User: What surface does my minibinder cover on this DUF6788 family protein from Alicyclobacillus?

Target: MVIPLSKRSILVLHRNRQQQHLLAHLDGAIAGSLVETYRTCGKPNCICHSGQKHGPYYLLTWSENGRTRTCHVPADKVDAVRTGVERFRAAREALQKLGEYNRRLMLED

Starting binder: PSLRDRLALARDIKQRYANFKEEARGRISKKMVETLDELIEYLRPEIEDGNFAQAIKVAAAFVINIRKLGTPEGRLVGDFMSRILAAIIAGQ

Here is the predicted structure of the unmutated complex.
């Protein structure tokens, strides 16, 4: 363990931390955004027209070949999908930071 | 330690470092300040995430190595980082 009287040695630690975060979130990562929505119904006398709307309903949205796609998320899968979407976001953020540290390690003194 | 305790410790370490930088102005090199900036910024998220073993390992290794320099700068930084290490150990 050669650590660290230099900025470079500590940047390696930063980079390694981001790599560990990336790997920790890959399993079960779900691309997309989870959207919570509420709806009114077609029944004119339903309280949803003047009170509490029906919901929550959950949609997963994503981009595929430049097109926005949407899928209803069944109630019993919402928690798993939320976790997966959060994992994907965390992995993307970790990958971005990993790339920034690699750039700094390549180009900085 | 609870999330609240870990966040408080990370903030305390940031404040202690800010104070040290001011008090040590003119006695530590720009290169050393750059190194310490990155070191403190490494340790804070490890503490916030509860990775105390890793934080202690890195801080302790830094203290050991900085003290080997045998310079006034090395002693000053080593004494500061020893106090940081002690705070991390006490907070785990």
């Amino acid at each position: 363990m050669v650590i660290p009287l230099s900025k470079r040695s500590i940047l390696v630690l930063h980079r390694n931390r981001q790599q560990q975060h990336l790997l920790a979130h890959l399993d079960g990562a779900i691309a997309g955004s989870l959207v919570e929505t509420y709806r009114t119904c077609g029944k004119p006398n339903c309280i949803c027209h003047s009170g509490q709307k029906h919901g929550p309903y959950y949609l997963l949205t994503w981009s595929e070949n430049g097109r926005t796609r949407t899928c209803h998320v069944p109630a019993d899968k919402v928690d798993a999908v939320r976790t997966g979407v959060e994992r994907f976001r965390a992995a993307r953020e970790a990958l971005q930071k990993l790339g920034e540290y690699n750039r700094r390690l390549m180009l900085e003194d | 330690p609870s999330l609240r305790d870990r966040l408080a410790l990370a903030r305390d370490i940031k404040q202690r470092y800010a104070n040290f930088k001011e008090e040590a102005r003119g006695r530590i090199s720009k290169k050393m300040v750059e190194t310490l900036d990155e070191l403190i910024e490494y340790l804070r998220p490890e503490i916030e995430d509860g990775n105390f073993a890793q934080a202690i390992k890195v801080a302790a290794a830094f203290v050991i190595n900085i003290r080997k320099l045998g310079t006034p700068e090395g002693r000053l930084v080593g004494d500061f980082m020893s106090r940081i290490l002690a705070a991390i150990i006490a907070g785990q």

Expert: It covers the target's largely hydrophobic N-terminal loop and the helix that follows. Binder helix 3 lies against the loop, while helix 2 follows the target's helix, where I10, L11 and L13 sit among the positively charged K7, R17 and nearby R104. All structures and binding effects here are computed predictions, not experimental measurements.

User: What does K57→R do to the starting binder?

Expert: The mutant ranks about the same. Lysine in helix 3 rests against target M1, whereas arginine only grazes it, suggesting that this contact matters little. The starting design remains the current lead.

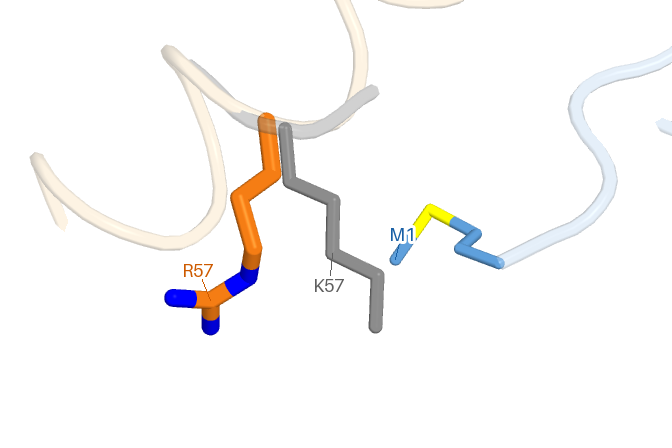
K57→R beside target M1, with the old side chain gray, the new one orange and target residues blue. Throughout, dashed lines are the polar contacts of just the one model drawn; some don't hold up in repeat predictions, and the text doesn't count them.

User: And I66→V with A86→S?

Expert: Predicted binding is essentially unchanged. The smaller valine still meets target L5, and position 86, in helix 4, has no lasting target contact either way. Neither change is kept.

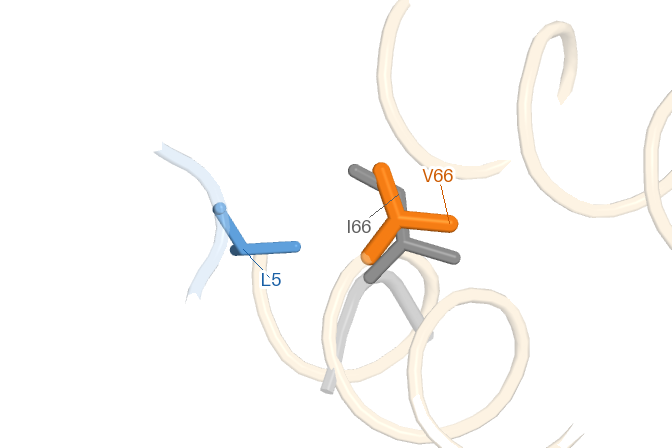
I66→V beside target L5.

User: What about I66→F?

Expert: It is predicted to bind worse. Phenylalanine still touches target L5, and its neighbors gain contacts, but binder T35 loses its hold on target S6 and K7, including a backbone hydrogen bond. The bulky ring may shift how the binder sits.

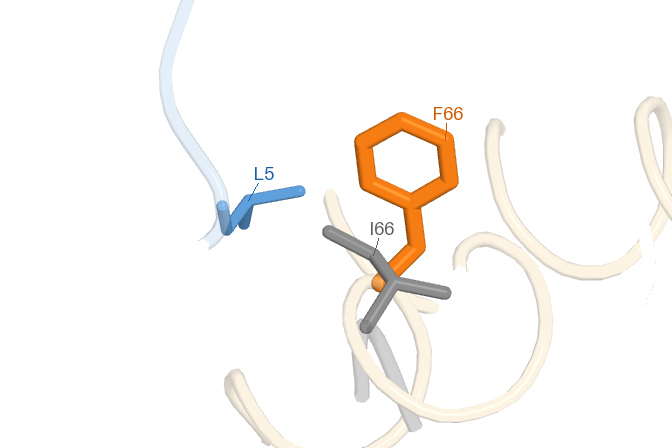
I66→F beside target L5.

User: How does V58→G with F62→W fare?

Expert: It ranks far lower. Originally, valine meets target L13 and phenylalanine meets target P4 and L5. The mutant cannot be placed reliably, so there are no new contacts to show which change does the harm.

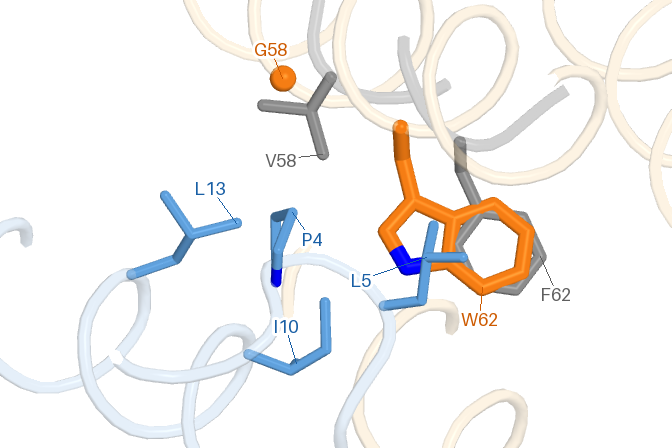
V58→G and F62→W with target P4, L5, I10 and L13.

User: What about N65→E with A86→K?

Expert: This pair is predicted to bind better and becomes the current lead. Glutamate in helix 3 keeps the contact with target L5 and adds V2. Binder V58 gains target I3, while F62 loses target P4. K86 makes no consistent contact, so broader coverage of the loop is a plausible cause, though neither change is tested alone.

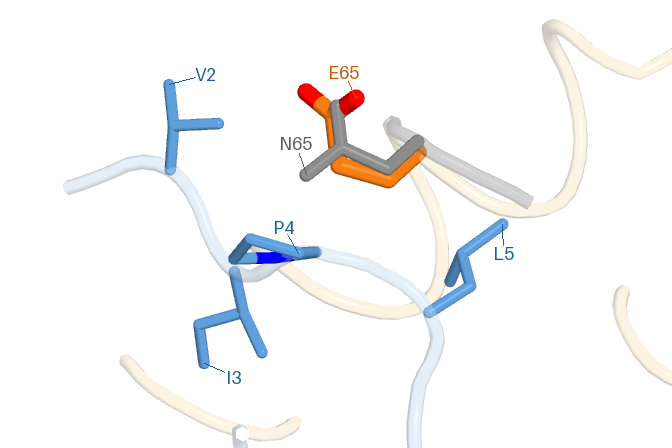
N65→E with target V2, I3, P4 and L5.

User: On that background, what does V58→Y do?

Expert: It is predicted to destabilize the complex. Tyrosine keeps target I3 and L13 and reaches M1, but binder T35 no longer nestles against target K7. Perhaps the larger side chain gains reach at the expense of fit elsewhere.

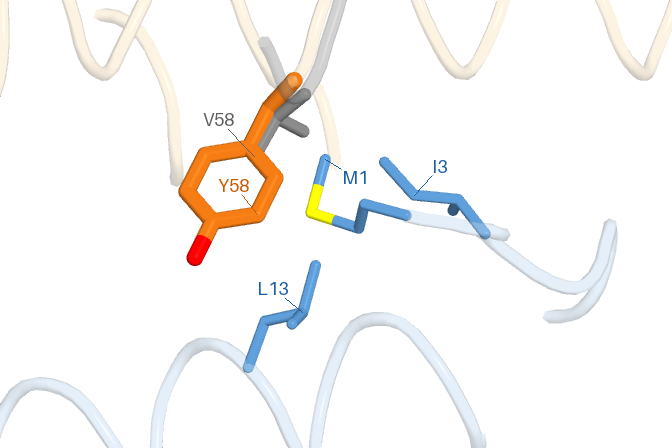
V58→Y with target M1, I3 and L13.

User: And I66→R?

Expert: The mutant ranks lower. Hydrophobic contact with target L5 gives way to a hydrogen bond to its backbone, and contacts with target V2, I3 and S6 disappear elsewhere. A nonpolar neighbor seems to suit that leucine better.

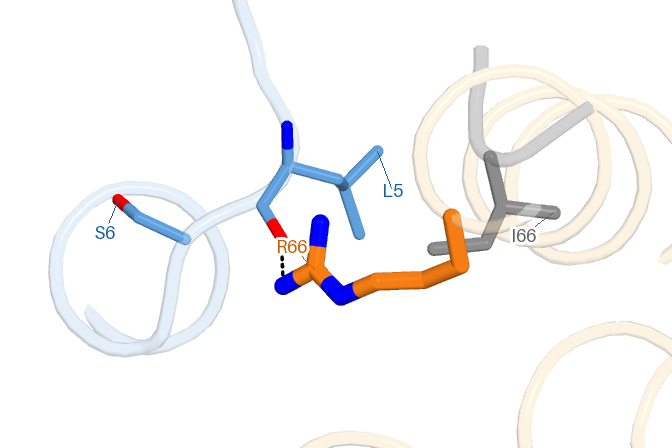
I66→R with target L5 and S6.

User: What happens with E34→D?

Expert: The ranking hardly moves, and the change is not kept. Either acid at this helix 2 position only brushes target K7, which may explain why shortening it matters little.

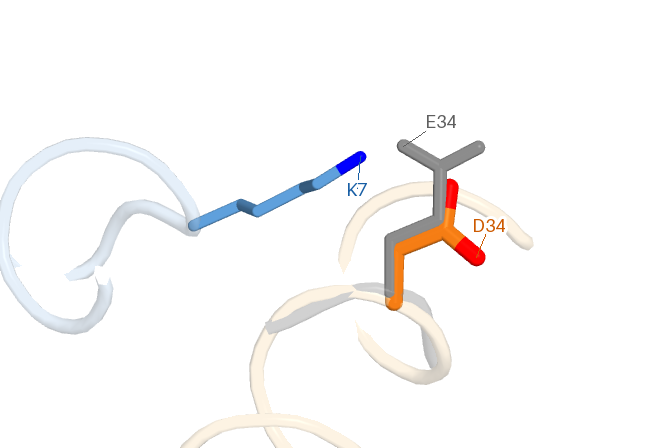
E34→D beside target K7.

User: How about E46→Q with E65→K?

Expert: The mutant is predicted to bind far worse. Glutamine largely withdraws from target R17, and lysine trades target V2 for I3 while keeping L5. Removing two acids may be costly against this positively charged site, but their effects cannot be separated.

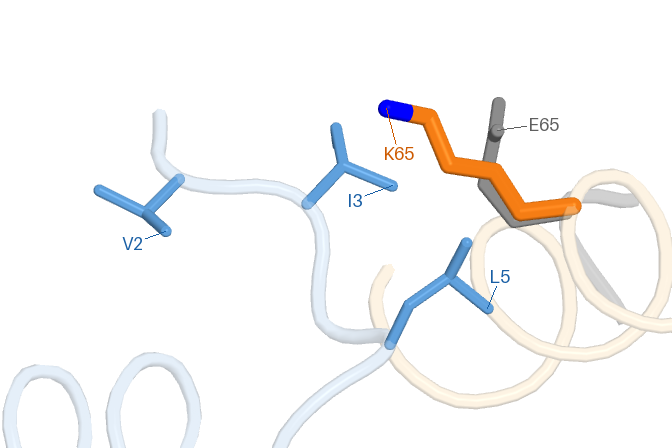
E65→K with target V2, I3 and L5.

User: And T35→V with L39→V?

Expert: Together they are predicted to destabilize the complex greatly. V35 still touches target S6 and K7 but lacks the hydroxyl to bond with the K7 backbone. V39 still meets target I10 with a shorter side chain. Either the missing bond or a looser fit could contribute.

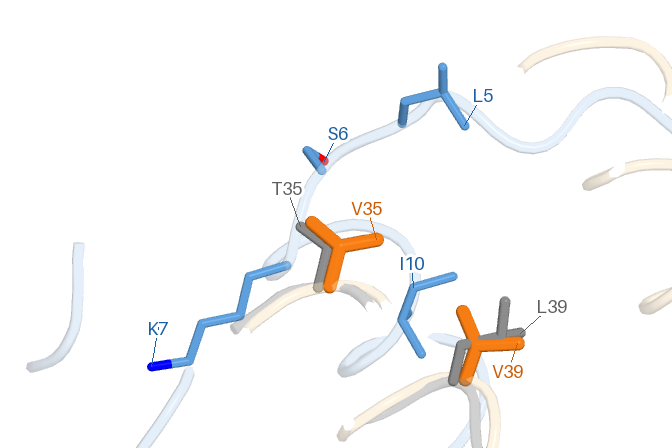
T35→V and L39→V with target L5, S6, K7 and I10.

User: What does E38→H do?

Expert: It ranks far lower. Histidine preserves helix 2's contacts with target K7, I10, L11 and H14 at this position, but the salt bridge to target R104 becomes a hydrogen bond. That points to the negative charge as important.

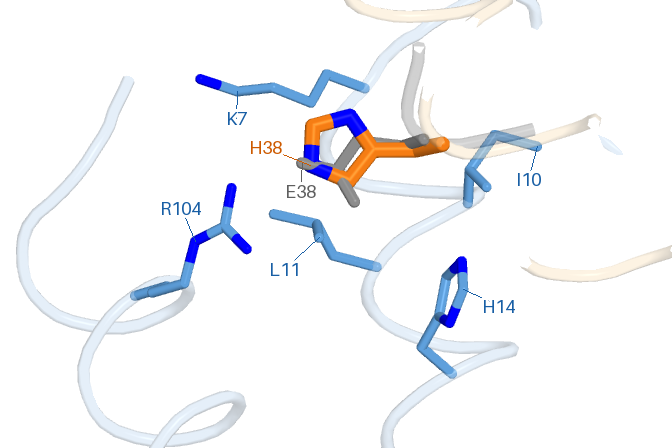
E38→H with target K7, I10, L11, H14 and R104.

User: What about P45→L?

Expert: It is predicted to stabilize the complex and joins the current lead. Leucine lies against target R17 as proline does, but binder E41 now meets target H14, and binder D49 hydrogen-bonds to target H21. Proline disrupts helical hydrogen bonding, so removing it may let helix 2 settle more closely.

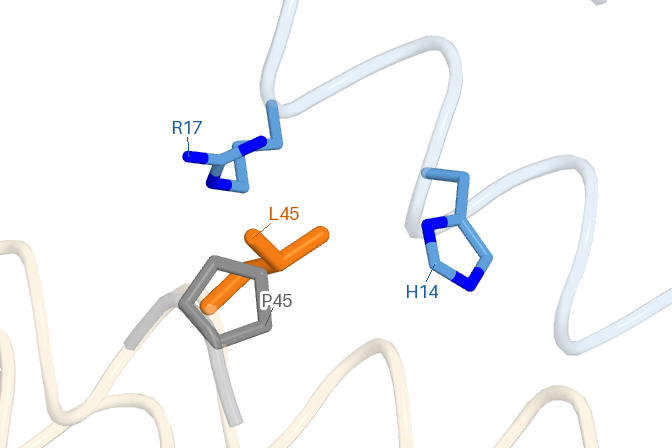
P45→L with target H14 and R17.

User: From there, how does E46→Y fare?

Expert: It ranks far lower. Glutamate sits against target R17, whereas the tyrosine mutant has no dependable bound arrangement. Lost charge or added bulk could be responsible; the contacts cannot say.

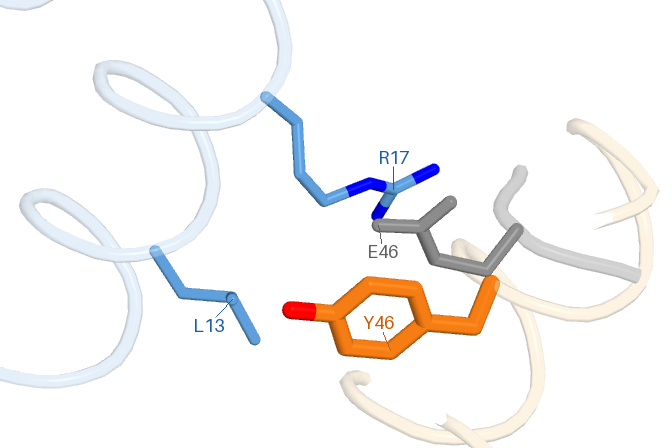
E46→Y with target L13 and R17.

User: And D49→Q?

Expert: This mutant is predicted to bind worse. Aspartate in helix 2 forms a salt bridge with target R17 and a hydrogen bond with H21. Neutral glutamine only skims both, so the acid appears useful.

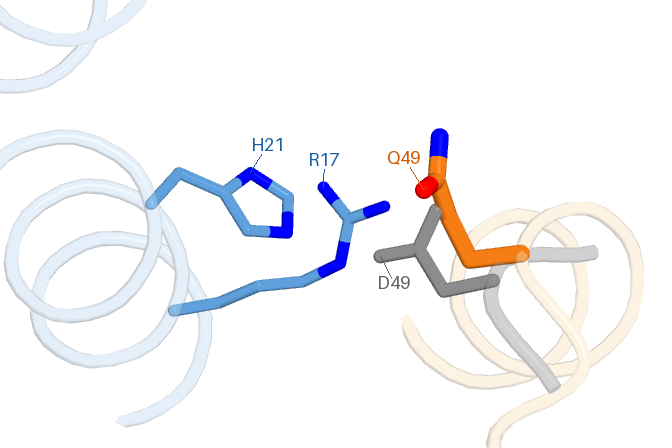
D49→Q with target R17 and H21.

User: What about L45→E with D79→E?

Expert: It ranks level with the current lead, which stays. E45 still lies along target R17 and adds a salt bridge, while position 79, in helix 4, has no regular contact before or after. An extra charge pair does not guarantee a gain.

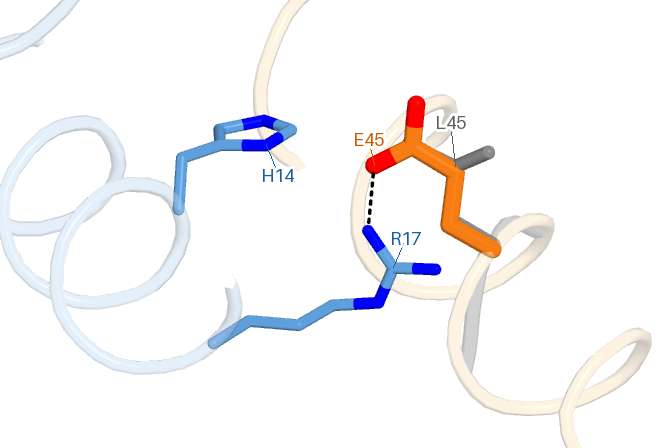
L45→E with target H14 and R17.

User: How does E38→R with F62→V do?

Expert: The pair ranks lower. Arginine loses target L11 and the salt bridge to R104, and valine scarcely reaches target L5, which phenylalanine covers. Binder T35 also loses its bond to target K7. Charge reversal and reduced hydrophobic contact may both play a part.

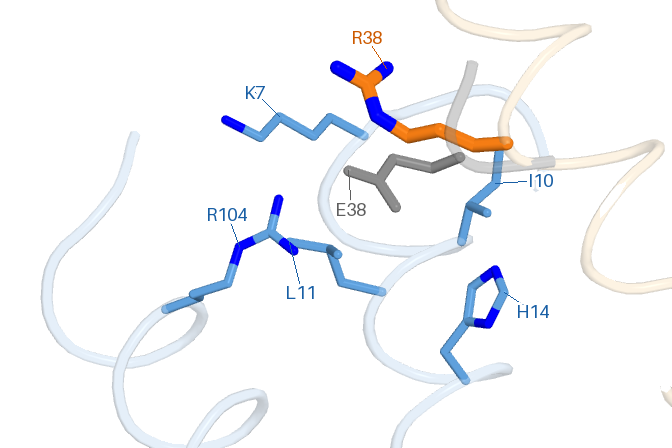
E38→R with target K7, I10, L11, H14 and R104.

User: And E38→K with I66→L?

Expert: The mutant is predicted to bind far worse. Its placement is too uncertain to tell what becomes of the contacts with target R104 and L5. Lysine could repel R104, but the leucine's share is unknown.

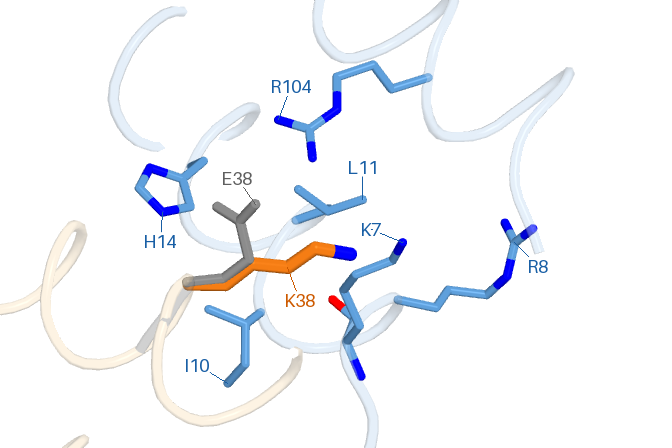
E38→K, overlaid on the current lead's pose, with target K7, R8, I10, L11, H14 and R104.

User: What happens with D49→L and A61→I?

Expert: They are predicted to destabilize the complex substantially. Leucine gives up aspartate's polar bonds to target R17 and H21. In helix 3, isoleucine keeps target M1 but swaps I3 for P4, and binder L69 loses target L5. Both ends of the interface are disturbed, so neither change alone can be blamed.

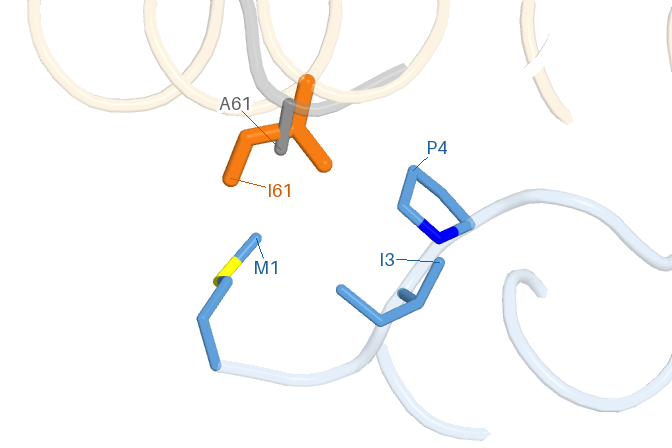
A61→I with target M1, I3 and P4.

User: What about L45→Y?

Expert: Predicted binding is about the same, so leucine stays. Tyrosine keeps target R17 and adds H14 without evident benefit. This fits the idea that replacing proline matters more than the particular replacement.

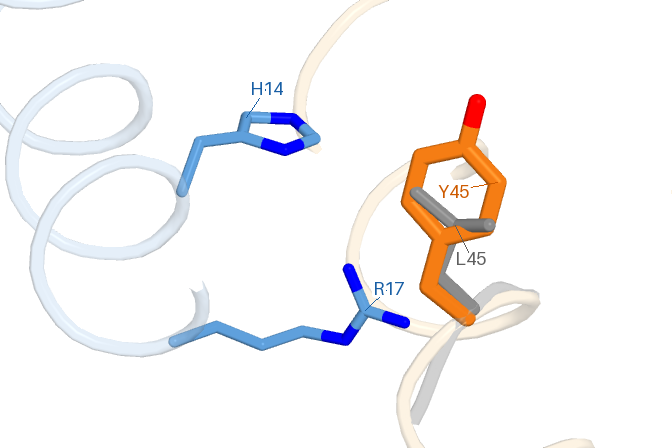
L45→Y with target H14 and R17.

User: Which design ranks highest overall?

Expert: The one carrying P45→L, N65→E and A86→K. It ranks far higher than the start, and its interface is predicted with confidence.

Final binder: PSLRDRLALARDIKQRYANFKEEARGRISKKMVETLDELIEYLRLEIEDGNFAQAIKVAAAFVIEIRKLGTPEGRLVGDFMSRILKAIIAGQ

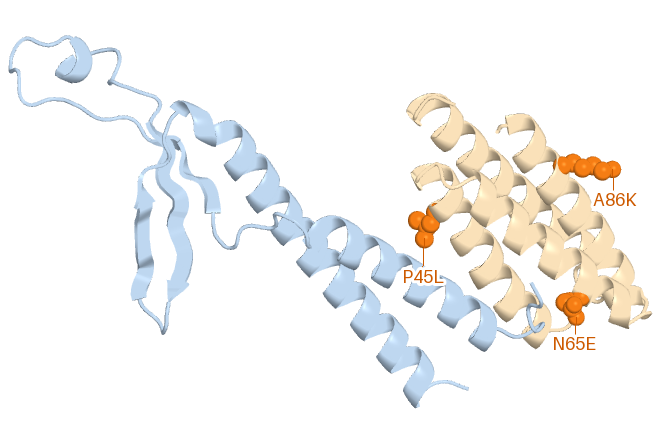
The final complex, with the target pale blue, the binder pale orange and side chains that differ from the start as orange spheres.

User: So what does this target want from a binder?

Expert: The predictions favor acids on helix 2 facing the target's arginines: E38 toward target R104, and E46 and D49 toward target R17, with D49 also bonding to target H21. They favor keeping T35, which bonds to the target's K7 backbone, together with L39 against target I10. Position 45 accepts leucine, tyrosine or, in a paired change, glutamate, and proline is best avoided there.

On helix 3, they favor compact hydrophobic residues: valine at 58 against target L13, and isoleucine or valine at 66 against target L5. Binder A61, F62 and E65 cover the target's loop, though the support for each comes only from paired changes. The predictions argue against aromatic rings at 58 or 66, arginine at 66, and removing the acids at 38, 46 or 49.